The target is the esterase YqiA from Gammaproteobacteria.

Target sequence: MQKILLSLHGYHSSPGSLKARLMSSYLAEHFPEISFLCPQLPCQPEKMWTLIESVFEQYKGAEIAVMGSSLGGYLAANASEQYGVKVVLINPAVLPYCLLQQYTGMQTHPYTQESYRIDENYLQQLRKLAVKELSDRQKYWVLLQKKDEVLNYQEAFDKFQGCKITCEEGGDHSFIGFERFLPDIIKFLF

Starting minibinder: MWRKILLVNFKLARRAGMKRFQILFPIPKYARQVKKEFPGAEIDKKEDRVVKLDVEDVEKKLK

Every structure and binding effect described here was computed rather than measured.

## Candidate 1

With p.Val8Tyr and p.Ala16Gln, the predicted interaction suffered badly. In the binder's first helix, Val8 had rested against target Tyr59, and Ala16 against target Pro42 and Leu51. The variant had no reliable placement; either larger side chain may have crowded the helix off this surface.

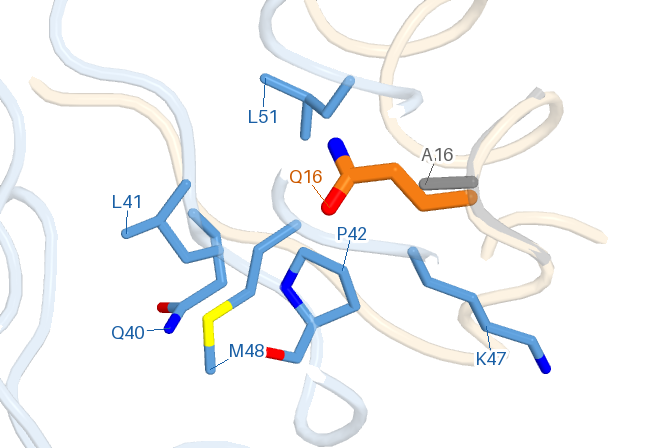
The p.Ala16Gln edit on the earlier pose near target Pro42, Lys47 and Leu51, with the old side chain gray, the new orange and target residues blue. The close-ups each come from a single predicted structure, whose polar contacts are dashed; the description keeps to bonds found in a majority of the models.

## Candidate 2

The predicted affinity conferred by p.Phe21Leu and p.Leu24Val trailed far behind that of the running best. On the binder's first strand, Phe21 had only grazed target Gln40, while Leu24 lay against target Pro15 and Ala20. No dependable pose emerged, and this pairing could not separate the edits.

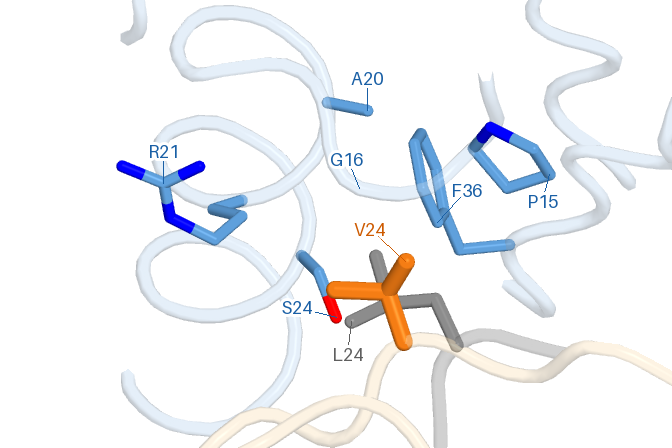
The p.Leu24Val edit near target Pro15, Ala20 and Arg21.

## Candidate 3

With p.Met18Gln, predicted binding went down sharply. The binder's loop methionine had lain across target Gln40, Leu41 and Pro42; glutamine instead hydrogen-bonded to the Gln40 backbone. Binder Gln22 and Arg49 also gained hydrogen bonds, though Gln22 left target Tyr111. The polar gains apparently could not replace the greasy packing.

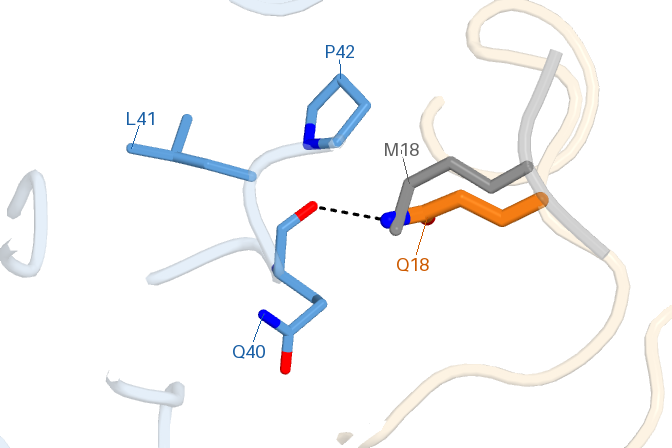
The p.Met18Gln edit beside target Gln40, Leu41 and Pro42.

## Candidate 4

The modelled interaction of the p.Leu53Phe variant gained strength, making it the running best. Neither side chain at this position in the binder's second strand touched the target consistently, but binder Arg20 gained a hydrogen bond to the target's Thr112 backbone. The benefit was presumably indirect, perhaps through the binder's own packing.

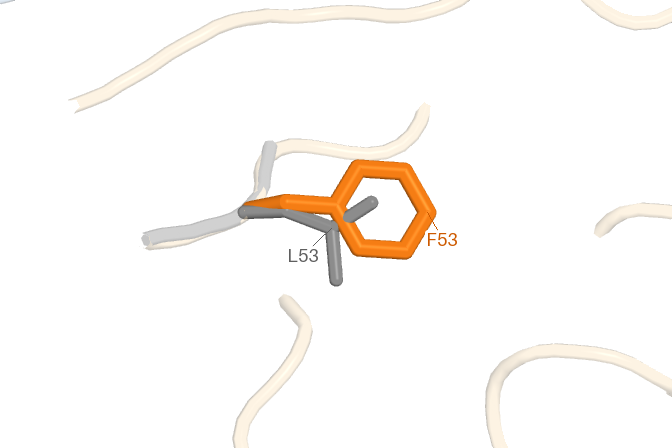
The p.Leu53Phe edit, with no target residue close enough to draw.

## Candidate 5

The predicted interaction suffered heavily with p.Leu24Ile. Binder Leu24 had nestled against target Pro15, Ala20 and Arg21, whereas the variant could not be placed with confidence. Isoleucine is just as hydrophobic but branches nearer the backbone, so shape probably mattered.

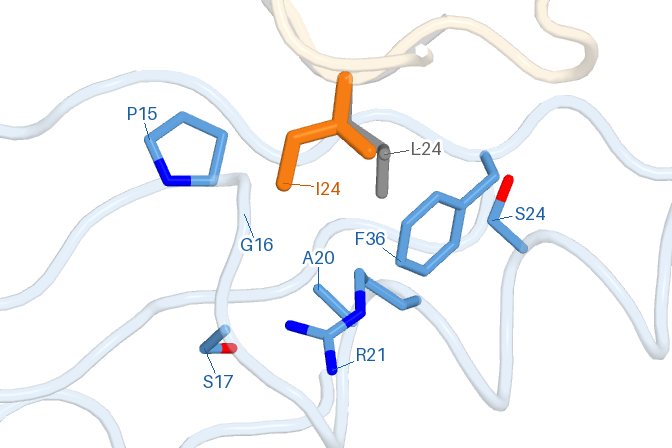
The p.Leu24Ile edit on the earlier pose near target Pro15, Ala20 and Arg21.

## Candidate 6

The affinity computed for p.Pro26Glu fell far short of the running best. This binder loop proline had merely brushed target Ser24, too little contact to explain the variant's lack of a credible pose. Its rigid ring may have shaped the loop following Leu24.

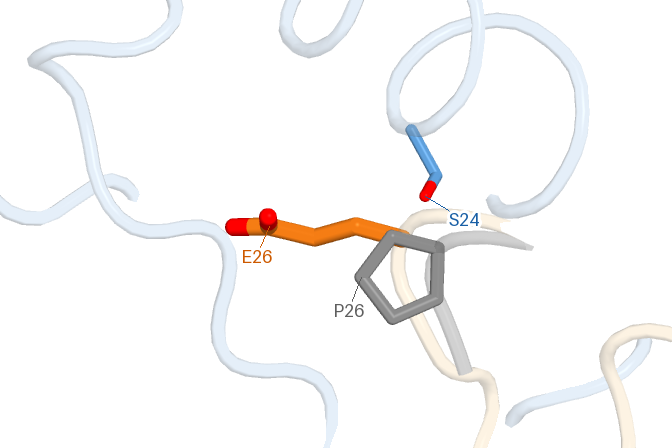
The p.Pro26Glu edit near target Ser24.

## Candidate 7

With p.Met18Ala and p.Arg20Gly, modelled binding dropped steeply. The edits removed the binder side chains covering target Gln40, Leu41 and Pro42 and holding target Thr112, and no trustworthy pose remained. Their separate costs could not be read from this pair.

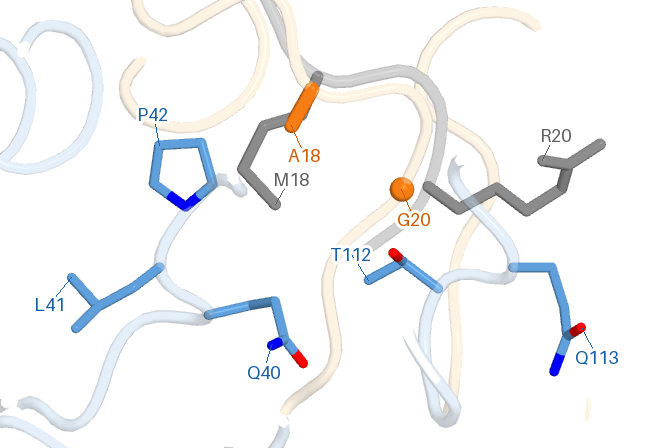
The p.Met18Ala and p.Arg20Gly edits on the earlier pose near target Gln40, Pro42 and Thr112.

## Candidate 8

The p.Leu12Asp variant's predicted interaction lost a great deal of strength. From the binder's helix, Leu12 had sat among target Leu37, Leu51, Ser54 and Val55. The aspartate variant found no convincing placement, probably because stripping water from a charge is costly in such a nonpolar patch.

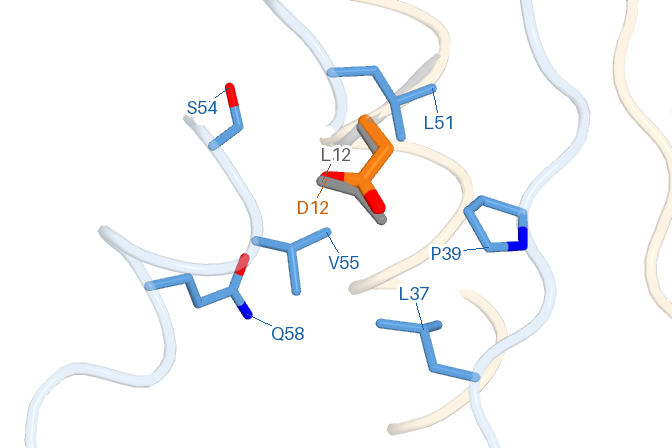
The p.Leu12Asp edit on the earlier pose among target Leu37, Leu51 and Val55.

## Candidate 9

With p.Arg15Lys and p.Gln22Asn, the predicted interaction benefited, and both were carried forward. On the binder's helix, Lys15 gave up arginine's salt bridge to target Glu57 and only skimmed target Thr50 and Ser54. On the strand, the shorter Asn22 stayed against target Pro15, left Tyr111 and moved its hydrogen bond from Ser14 to Gln40. Neither edit could be credited alone, but the salt bridge seemed dispensable.

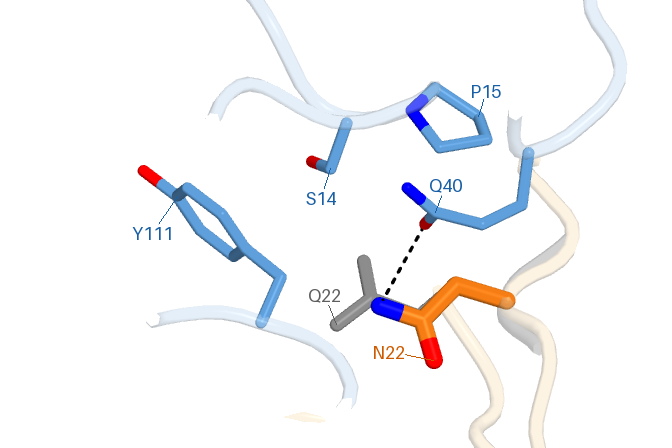
The p.Gln22Asn edit among target Ser14, Pro15, Gln40 and Tyr111.

## Candidate 10

The predicted affinity conferred by p.Leu24Val alone lagged far behind that of the running best. Valine still touched target Pro15 but lost Ala20 and Arg21, and the binder shifted. Shorter and branched near the backbone, it apparently could not span the site, which may also account for candidate 2.

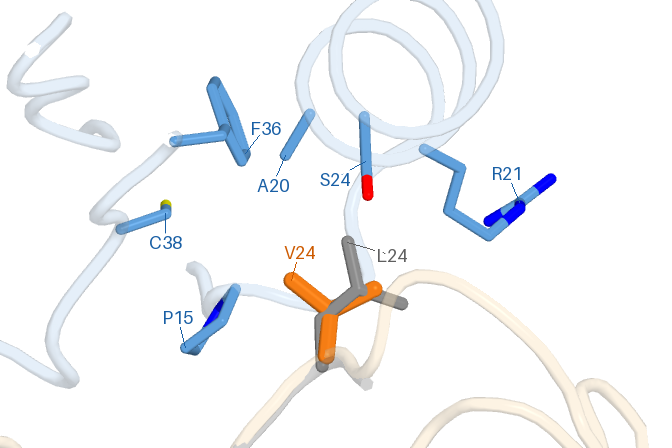
The p.Leu24Val edit beside target Pro15, Ala20 and Arg21.

## Candidate 11

With p.Arg20Gly alone, predicted binding went down. Binder Arg20 had leaned on target Thr112 and hydrogen-bonded to its backbone, while glycine scarcely reached it. Lost contact or a floppier strand could explain the cost, which was smaller than when Met18 was also removed.

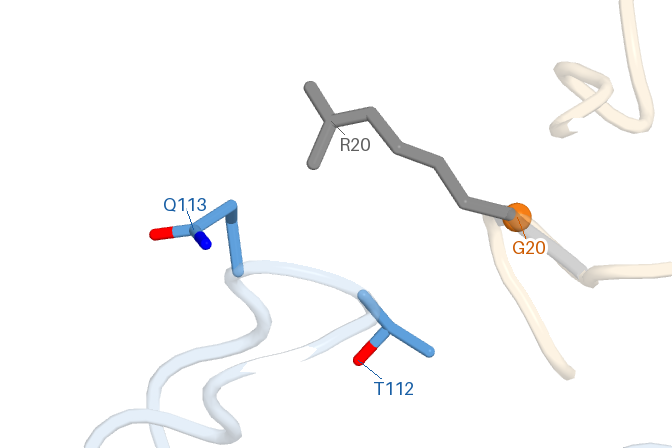
The p.Arg20Gly edit near target Thr112 and Gln113.

## Candidate 12

With p.Phe21Glu and p.Arg49His, the modelled interaction lost much of its strength. Binder Phe21 had lain against target Gln40, and the loop residue Arg49 had hydrogen-bonded to target Ser25 and touched target Arg21 despite their like charges. The variant's placement was unreliable, so any relief of repulsion seemed outweighed by one or both losses.

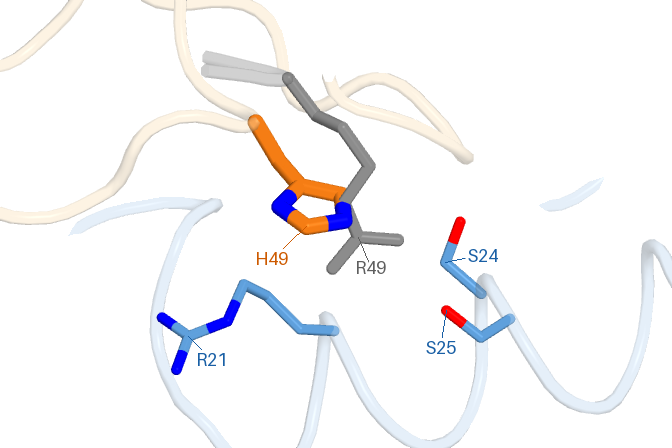
The p.Arg49His edit near target Arg21, Ser24 and Ser25.

## Candidate 13

The predicted interaction suffered severely with p.Leu24Ala. Alanine kept only target Pro15, losing Ala20 and Arg21. Binder Asn22 also let go of target Pro15 and Gln40, bonding instead to the Tyr111 backbone. Together with valine and isoleucine, this suggested a site needing both leucine's reach and its shape.

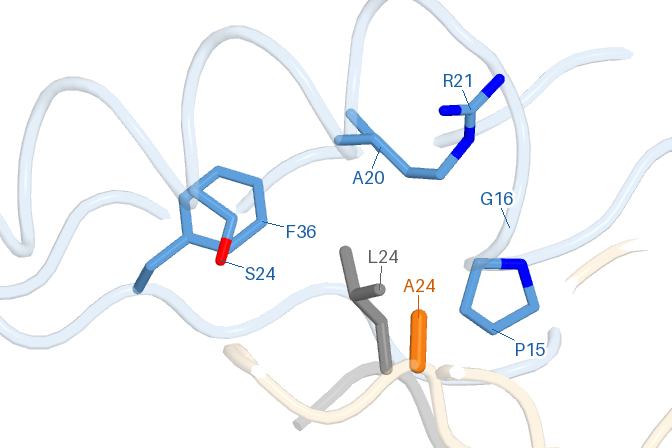
The p.Leu24Ala edit beside target Pro15, Ala20 and Arg21.

## Candidate 14

The affinity computed for p.Asn9His roughly equalled that of the running best, and the edit was not kept. On the binder's helix, Asn9 had grazed target Leu37, Cys38 and Pro39; histidine settled against Leu37 and Pro39. The closer contact brought no evident gain.

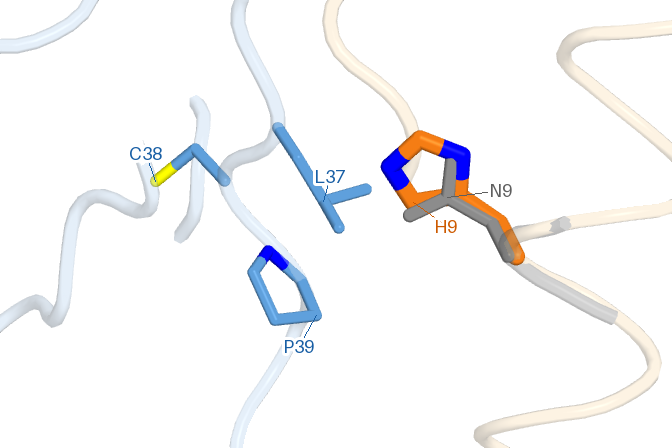
The p.Asn9His edit near target Leu37, Cys38 and Pro39.

## Candidate 15

With p.Ala16Val, predicted binding went up, giving a new running best. Binder Ala16 had been touching only target Leu51, whereas valine also reached Pro42, Lys47 and Thr50. Elsewhere, binder Asn22 gained a hydrogen bond to the target's Tyr111 backbone, and Leu12 lost target Leu37. A compact nonpolar side chain probably filled spare room that might not suit candidate 1's longer, polar glutamine.

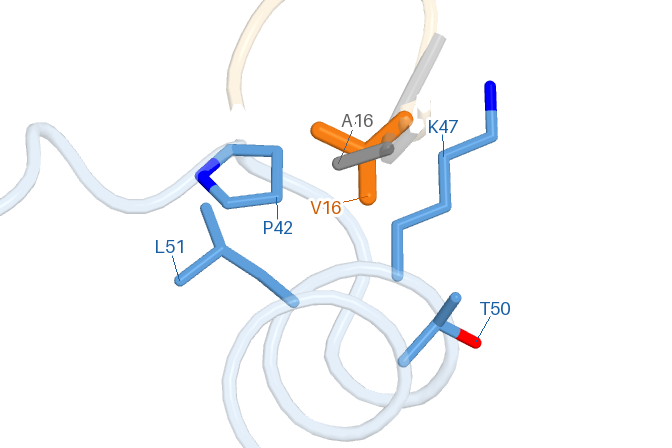
The p.Ala16Val edit among target Pro42, Lys47, Thr50 and Leu51.

## Candidate 16

The p.Arg20Lys variant's modelled interaction kept about the strength of the running best, and arginine was retained. Lysine rested on target Thr112 without the backbone hydrogen bond. Binder Asn22 lost its bonds to target Gln40 and Tyr111, while Arg49 gained contact with target Arg21. Given the glycine result, a long side chain at binder position 20 seemed to matter more than its hydrogen bond.

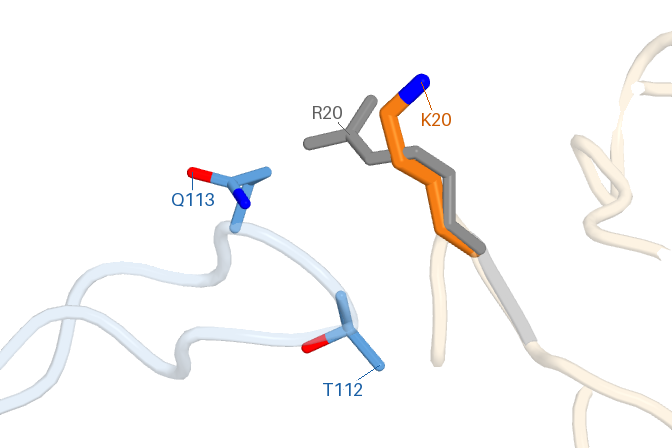
The p.Arg20Lys edit near target Thr112 and Gln113.

## Candidate 17

The predicted interaction suffered greatly with p.Met18Tyr, and no reliable pose was found. Binder Met18 had draped over target Gln40, Leu41 and Pro42, where a rigid ring was probably too bulky. Since glutamine also fared poorly, the site seemed to prefer something both flexible and nonpolar.

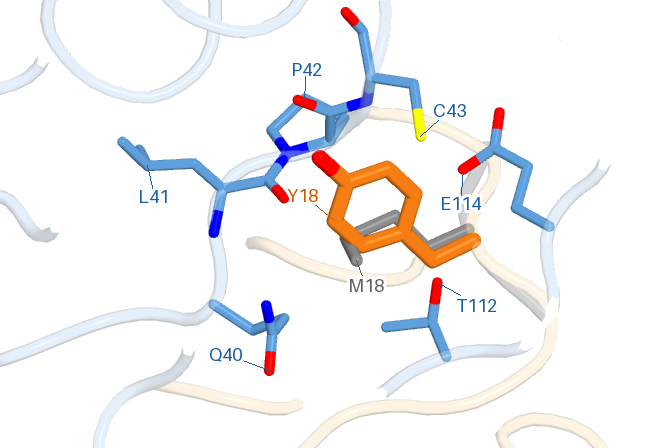
The p.Met18Tyr edit on the earlier pose near target Gln40, Leu41 and Pro42.

## The final design and what the target wants

The best design was candidate 15, carrying p.Arg15Lys, p.Ala16Val, p.Gln22Asn and p.Leu53Phe. Its predicted binding was far better than the starting design's, and its interface was modelled with confidence.

Final sequence: MWRKILLVNFKLARKVGMKRFNILFPIPKYARQVKKEFPGAEIDKKEDRVVKFDVEDVEKKLK

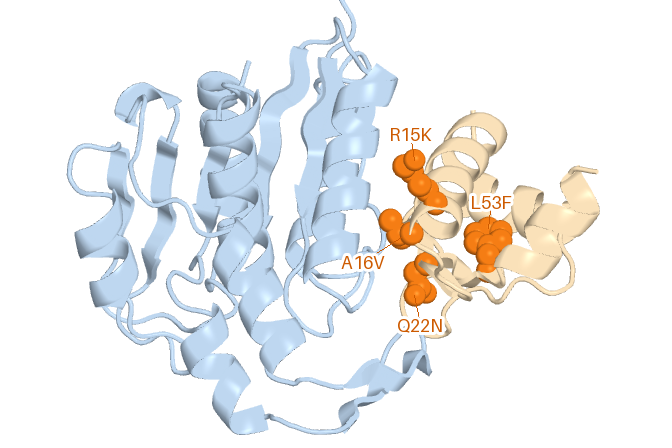
The final complex, with the target pale blue, the binder pale orange and side chains differing from the start as orange spheres.

The predictions favored closely fitted nonpolar side chains at four binder positions: Leu12 against target Leu51, Ser54 and Val55; Val16 among Pro42, Lys47, Thr50 and Leu51; Met18 across Gln40, Leu41 and Pro42; and Leu24 against Pro15, Ala20 and Arg21.

Around these, they favored a long, basic residue at binder position 20 reaching target Thr112, and Phe53 away from the interface. Binder Asn22, bonding to target Gln40 and Tyr111, was favored only as tested alongside Lys15. Binder Glu47 paired with target Arg21 and Lys52 bonded to target Gln113, but neither was varied.

The predictions argued against a negative charge at binder position 12, a polar or bulky aromatic residue at 18, glycine at 20, smaller or differently branched residues at 24, and glutamate in place of Pro26. Overall, they rewarded a snug fit more consistently than extra hydrogen bonds or salt bridges.